User: The target is an acyl carrier protein from Sphingomonadales, and the binder is a nanobody.

Target sequence: MTRDIESVVVEAIRKVAKLVDRDTALTRDTALIEEQLLDSIELLQLVMELEKAYGIEIPLEELAPENFADIGALARLVCRHLGGRAPER

Starting nanobody: EVQLVESGGGLVQPGGSLRLSCAASGYTVRDYVNGWYRQAPGKGREFVAAIFPTGWTLYADSVKGRFTISRDNSKNTVYLQMNSLRAEDTAVYYCAAFSVRPRGLDYWGQGTQVTVSS

The predicted pose of the binder on its target:
């Protein structure tokens, strides 16, 4: 499960991050913030790309350091929200 | 109407300090990502610092340890404390606000000049 999500996270990072080219090595342990891969605009754009890719909404409280520490952490954040659905009524 | 008004820029010697202020109206600073960007002549805009609604702060490596972003929710104002200033910090500094919902809305102030010169 998280393997596929990690690949989508990598693709989304390559799409939004101007400092990342196709030769930049990105792995689950790649530090997103410490390696300056993303600025604040790009981080929000990355969230939007992942929401679009999976049809999910990532809440405001999830915009926190632990969820963006590395690619693995971000993949786990996405995974936590995949079970979410619009309320059934 | 969202408005951002920067103040506090000026001329300062290397090693000096300045505090920039960004008075915000039309939104609550606690609910947005607020940031500072800068642009030196002939260069593109460069990220400096941001503060998220959760209180999470980000800094460019070039300013880490020297600059501090903060906010005062009661005054609806965002600050950038700049210490140990260097010539390469010379730029126009812009306050920015970004929607955290996935709408991609951004708002910018008109900028304040910071000049670090002997």
């Amino acid at each position: 499960m998280t393997r596929d999500i990690e690949s989508v996270v990598v693709e989304a990072i390559r799409k939004v991050a101007k400092l990342v080219d196709r030769d930049t090595a990105l792995t689950r342990d790649t530090a997103l913030i410490e390696e300056q891969l993303l600025d604040s605009i790009e981080l929000l754009q990355l969230v939007m790309e992942l929401e679009k890719a999976y049809g999910i909404e990532i809440p405001l409280e999830e915009l926190a350091p632990e969820n963006f520490a590395d690619i693995g952490a971000l993949a786990r954040l996405v995974c936590r929200h995949l079970g979410g659905r619009a309320p059934e009524r | 109407e969202v408005q951002l008004v920067e103040s506090g820029g000026g001329l300062v010697q290397p090693g000096g300090s300045l505090r920039l202020s960004c008075a915000a109206s039309g939104y609550t600073v606690r609910d947005y990502v607020n940031g500072w960007y800068r642009q030196a002549p002939g260069k593109g805009r460069e990220f400096v610092a941001a503060i998220f609604p959760t209180g999470w702060t980000l800094y460019a490596d070039s300013v880490k340890g020297r600059f501090t972003i903060s906010r005062d929710n009661s005054k609806n104002t965002v600050y950038l404390q700049m210490n140990s200033l260097r010539a390469e910090d010379t730029a126009v500094y812009y306050c920015a606000a970004f929607s955290v919902r996935p709408r991609g809305l951004d708002y910018w102030g008109q900028g304040t000049q910071v000049t670090v010169s002997s």

What is the site like?

Expert: It is mostly helical, with hydrophobic target residues such as I33, I41, L44 and L63 alongside acidic ones such as D39, E51 and E57. All structures and outcomes here are computed, not measured. Numbering runs sequentially along each chain, without an antibody scheme, and each variant is compared with its parent, the best design so far.

User: Predict the consequence of Y59T+R103S for target engagement.

Expert: Predicted engagement is about the same, so the parent stays. In CDR2, position 59 gives up a faint contact with target Q36. In CDR3, S103 rests against target M48, which arginine only grazes. Binder P53 also loses target L60.

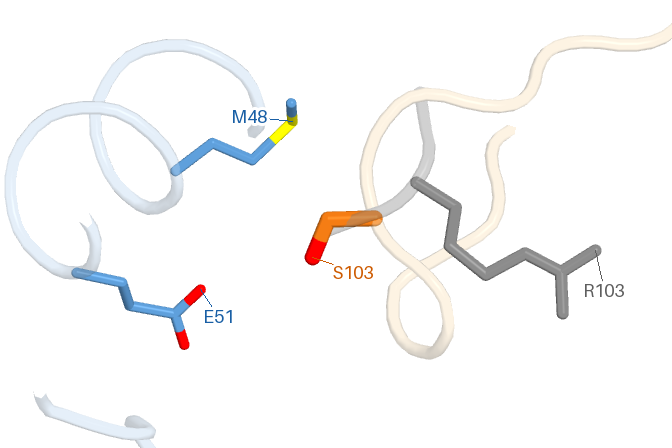
R103S near target M48 and E51, with the old side chain gray, the new one orange and target residues blue. Only one of the repeated predictions is pictured each time, with dashes for its possible hydrogen bonds; the text counts only contacts that most of the models share.

User: In which direction does L58I+F98I push binding?

Expert: Predicted binding stays roughly put, and neither mutation is kept. Binder I58 meets target I33 just as leucine does, while I98 in CDR3 keeps target L44 but drops I41. Both remain hydrophobic, which may explain the tolerance.

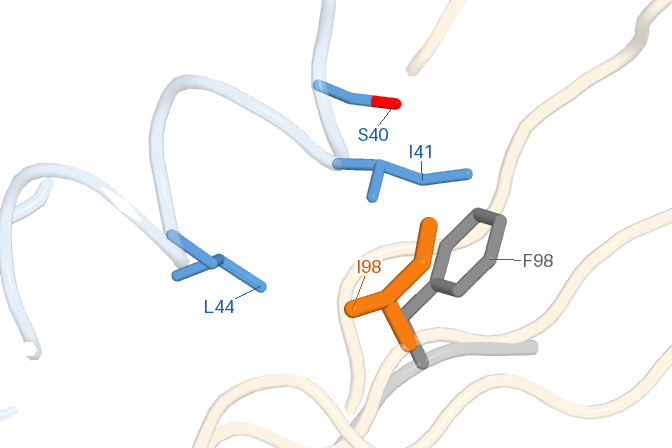
F98I beside target S40, I41 and L44.

User: Is T54A+R103N neutral for binding?

Expert: No, it is predicted to be detrimental. The parent's T54 touches target E61 and hydrogen-bonds to the L63 backbone. Alanine lacks the hydroxyl, but the variant cannot be placed reliably, so the cause is uncertain.

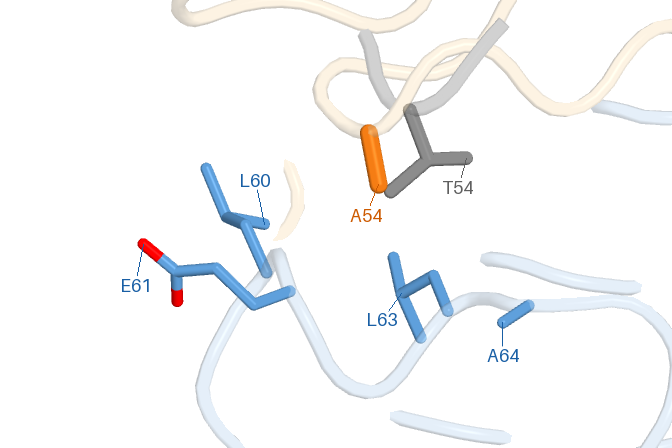
T54A with target L60, E61, L63 and A64.

User: Is F52R+T54N a poorer binder than the parent?

Expert: Yes, far poorer in the prediction, with no dependable pose. The parent's F52 lies against target S40, L43 and L63, a largely nonpolar patch that may suit arginine badly, though T54N could also contribute.

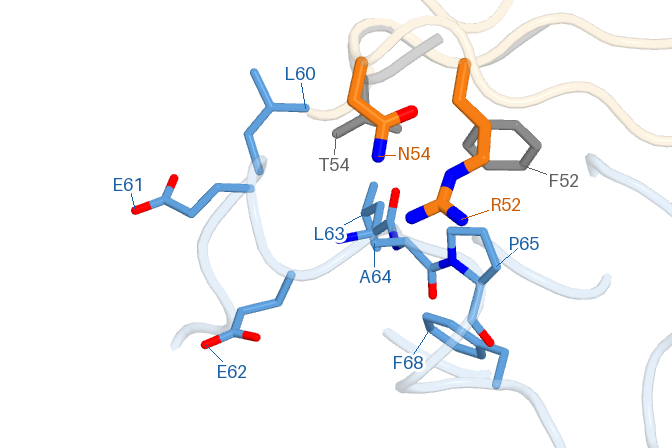
F52R+T54N laid onto the parent's pose, with target L60 through P65 and F68.

User: What should F98L+D106L do to engagement?

Expert: Stronger engagement is predicted, and this becomes the parent. Binder L98 keeps target I41 and L44, while L106 reaches I41 where aspartate has no stable contact. Replacing a charge with leucine plausibly helps cover this hydrophobic spot. Elsewhere, binder R103 gains target E51, and binder V33 loses target L44.

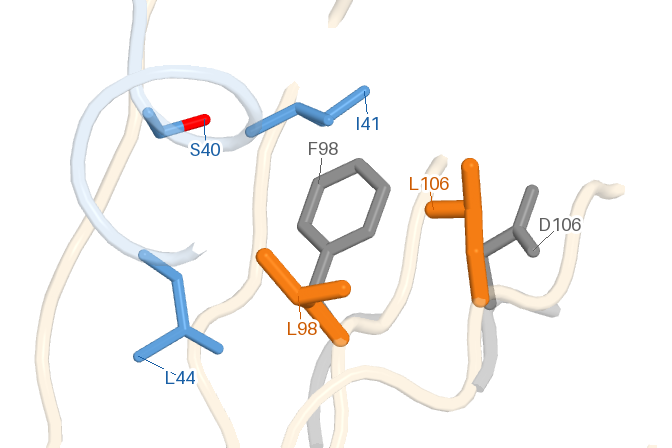
F98L+D106L beside target S40, I41 and L44.

User: Which way does L98R+R103T move binding?

Expert: Downward, by prediction. Binder R98 trades target I41 for Q45 and brings a charge beside L44. The parent's R103 lies along target L44 and M48, forms a salt bridge with E51 and hydrogen-bonds to the I58 backbone; threonine merely brushes M48. Either mutation could be costly.

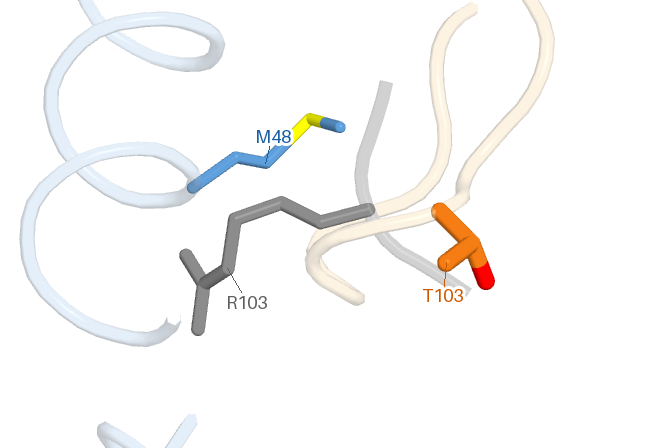
R103T near target M48, with the parent laid onto the new pose.

User: Is F52H+L98M a neutral change?

Expert: No, modelled binding is weaker. Binder M98 preserves the contacts with target I41 and L44. H52 hydrogen-bonds to target S40 but leaves L43 and L63, and binder Y37 loses its own bond to S40. That points tentatively to the more polar histidine.

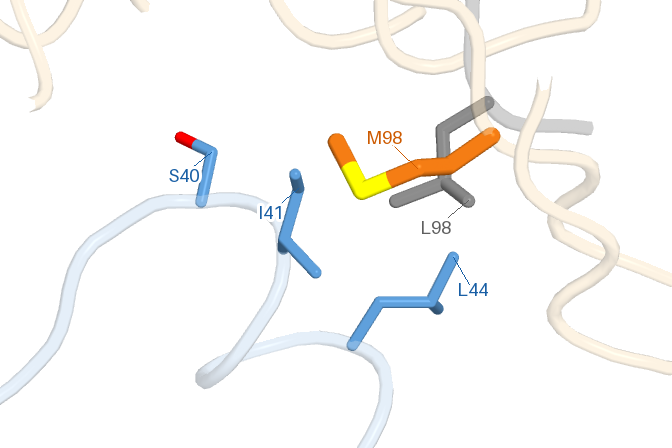
L98M with target S40, I41 and L44.

User: Does T54V+L58Y bind less well than the parent?

Expert: No, it is predicted to bind better and becomes the parent. Where binder L58 reaches only target I33, Y58 adds L38, D39 and L43, plus a hydrogen bond to the L38 backbone. Binder V54 gives up the bond to target L63 but touches E61 and A64.

Binder R101 also gains target E57 and the I58 backbone, while binder F52 and W56 shed some packing. Tyrosine's reach is a plausible benefit, though the two mutations are not separated.

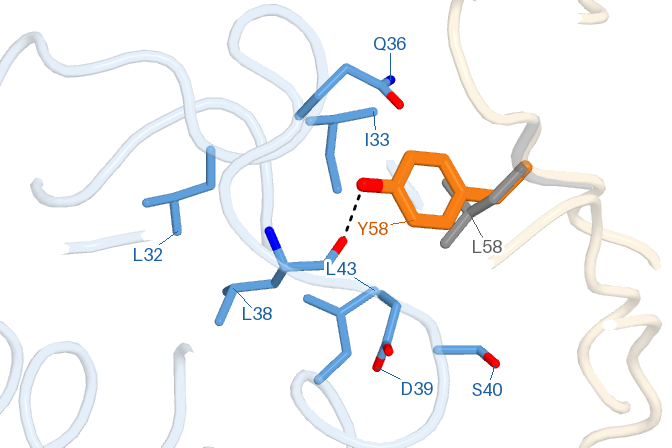
L58Y among target I33, Q36, L38, D39 and L43.

User: Predict how Y58F+R103G affects engagement.

Expert: Expect weaker engagement. Binder F58 retains broad packing but, lacking the hydroxyl, loses the bond to target L38. G103 forfeits the salt bridge to target E51 and the bond to the I58 backbone. Both polar losses may matter.

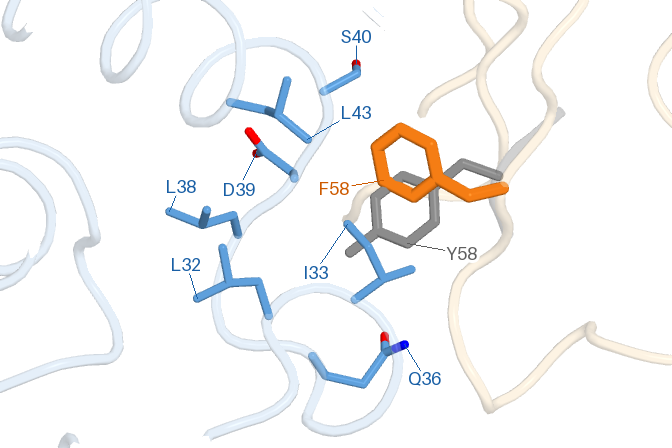
Y58F among target I33, L38, D39, S40 and L43.

User: Where does Y58T+L98F take binding?

Expert: Sharply downward in the prediction. The short binder T58 scarcely reaches target I33 and loses tyrosine's other contacts, while F98 shifts from target I41 toward M48. Binder Y37 also loses target D39. The missing tyrosine ring seems the likelier cause.

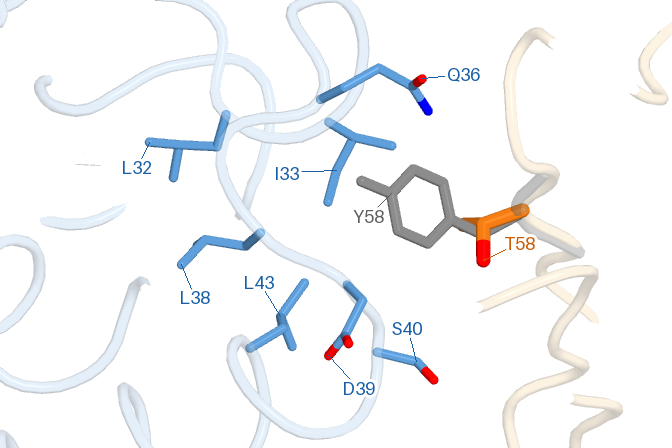
Y58T with target I33, L38, D39 and L43.

User: Is R101G+R103G neutral as far as binding goes?

Expert: No, it is predicted to be very detrimental. These CDR3 arginines form salt bridges with target E57 and E51 respectively, and both bond to the target's I58 backbone. Glycines leave only glancing contact, removing the charge pairing and perhaps loosening the loop.

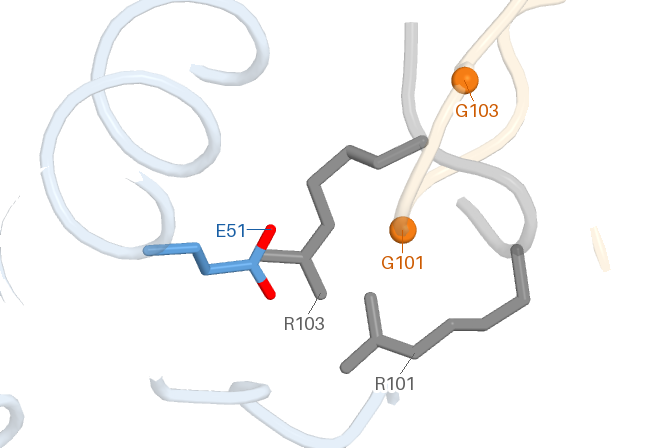
R101G+R103G near target E51, with the parent laid onto the new pose.

User: Is W56Y+G104I a poorer binder?

Expert: Yes, much poorer as modelled, and its placement is uncertain. The parent's W56 spans target I33, L63, A64, P65 and F68, which a smaller ring may not cover. Isoleucine at binder 104 could also crowd target L44 and M48.

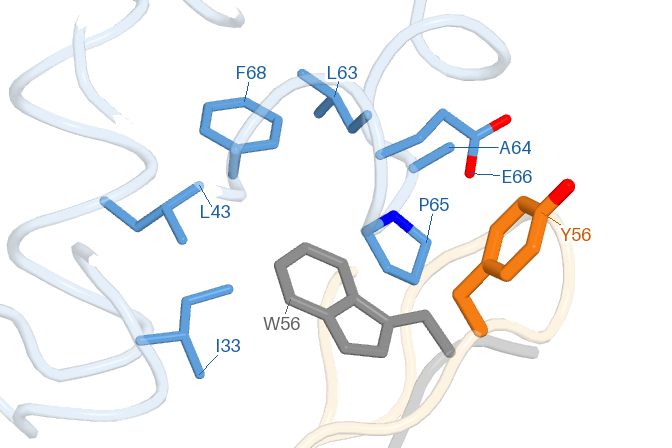
W56Y facing target I33, L63, A64, P65 and F68.

User: What follows for engagement from F52N+P53A?

Expert: Far weaker predicted engagement, without a trustworthy pose. The parent's P53 rests on target L60, while F52 now only skims the target. Such modest contacts hardly explain the drop; these residues may support the shape of CDR2.

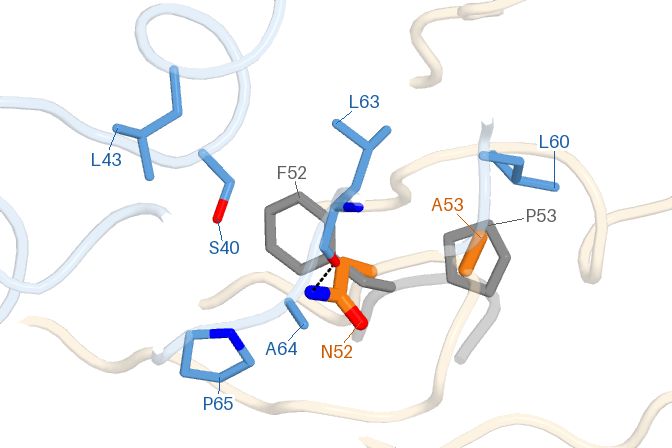
F52N+P53A near target S40, L43, L60 and L63.

User: In which direction does F52Y+R103N push binding?

Expert: Computed binding goes down. Binder Y52 settles against target S40 and L43, but binder Y58 loses L43. N103, shorter and uncharged, lacks arginine's links to target E51 and I58, which may outweigh the new packing.

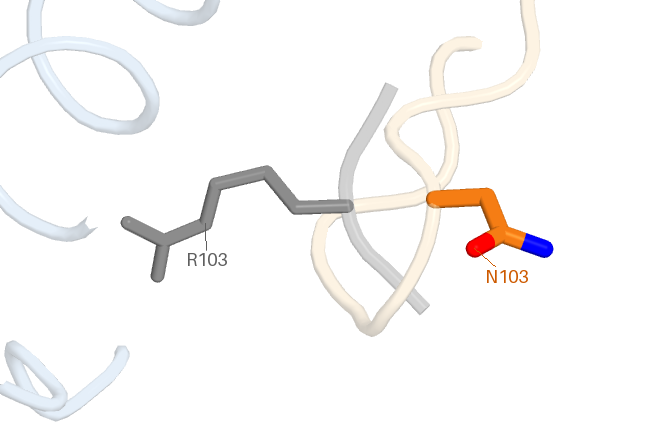
R103N, with the parent laid onto the new pose and no target residue close enough to draw.

User: Does V54M+W56F leave binding unchanged?

Expert: No, predicted binding falls steeply. Binder M54 keeps target E61 but loses A64. F56 holds target I33, P65 and F68 but loses L63 and A64, again suggesting that this patch needs tryptophan's breadth.

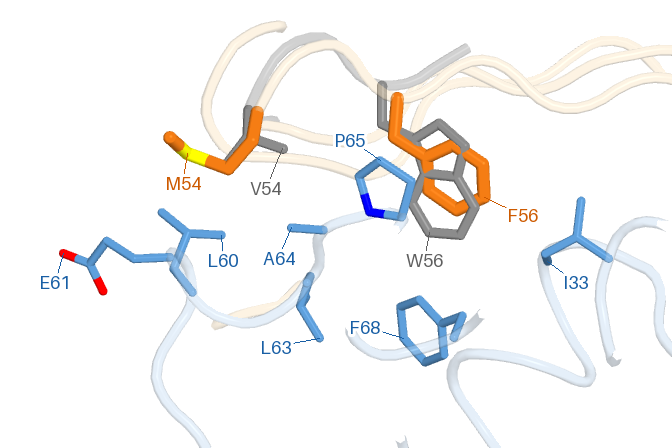
V54M+W56F with target I33, E61, L63, A64, P65 and F68.

User: Is F52L+Y58V a weaker binder than the parent?

Expert: Yes, it is expected to be far weaker, and no reliable pose emerges. Two CDR2 rings disappear together. Valine cannot supply tyrosine's hydrogen bond to target L38 and is probably too short to span I33, D39 and L43.

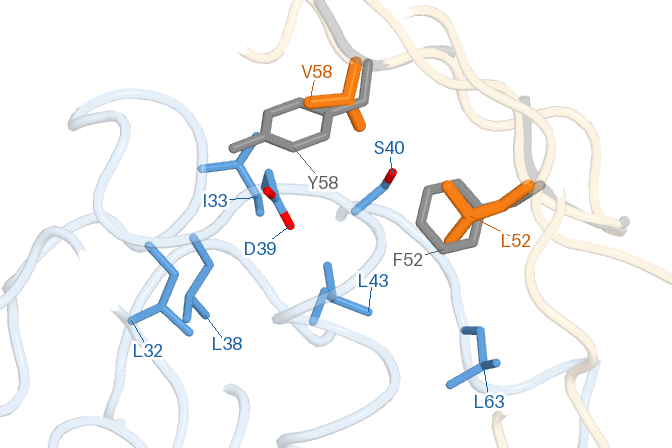
F52L+Y58V near target I33, L38, D39, L43 and L63.

User: Predict the consequence of Y59T+L105Q for engagement.

Expert: Predicted engagement is stronger, making this the parent. Binder 59 hydrogen-bonds to target Q36 through its backbone with either side chain, and neither residue at 105 in CDR3 makes lasting contact. Binder Y58 gains packing against Q36, but the contacts do not clearly explain the improvement.

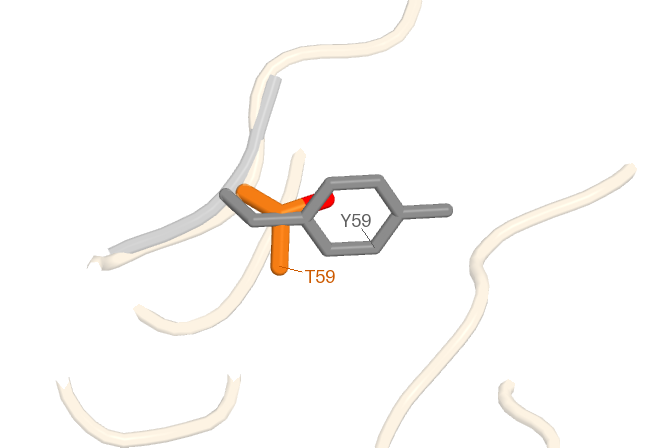
Y59T, with no target residue near enough to draw.

User: Which way does F52V+L98Y shift binding?

Expert: Far downward, by prediction, leaving no credible pose. Tyrosine may fit poorly where binder L98 meets target I41 and L44, and valine may support CDR2 less well than phenylalanine does.

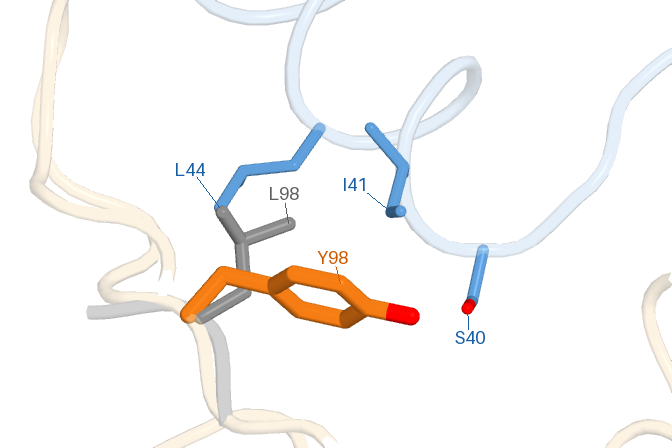
L98Y laid onto the parent's pose, beside target S40, I41 and L44.

User: Which design comes out best overall?

Expert: The one carrying T54V+L58Y+Y59T+F98L+L105Q+D106L. It is predicted to bind far better than the start, with moderate confidence in its interface.

Final sequence: EVQLVESGGGLVQPGGSLRLSCAASGYTVRDYVNGWYRQAPGKGREFVAAIFPVGWTYTADSVKGRFTISRDNSKNTVYLQMNSLRAEDTAVYYCAALSVRPRGQLYWGQGTQVTVSS

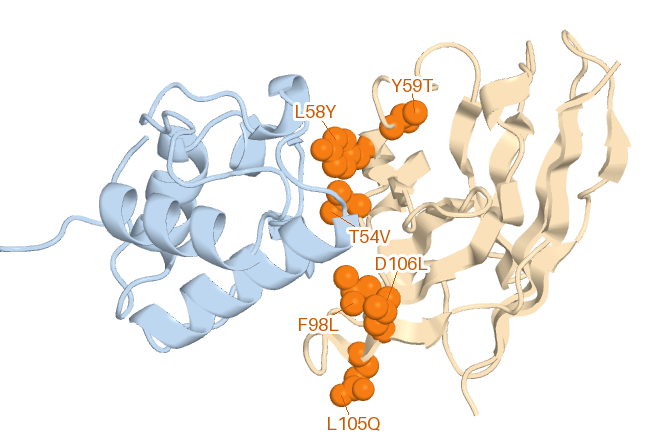
The final complex, with the target pale blue, the binder pale orange and side chains that differ from the start as orange spheres.

User: What does this target want from a binder?

Expert: The predictions favor large aromatics in CDR2: W56 across target I33, L63, A64, P65 and F68, and Y58 bonding to the target's L38 backbone. Beside them, compact P53 and V54 meet target L60, E61 and A64. Framework Y37 and F47 cover target D39 and S40.

In CDR3, they favor leucines at 98 and 106 against target I41, and arginines at 101 and 103 near the target's acidic residues. In the final model, R101 pairs with target E57, although R103 retains only packing on M48.

They argue against shrinking binder W56 or Y58, stripping out the arginines, putting a charge at 98, or replacing F52 despite its light contact. Because every variant pairs two mutations, these preferences for individual positions remain inferences.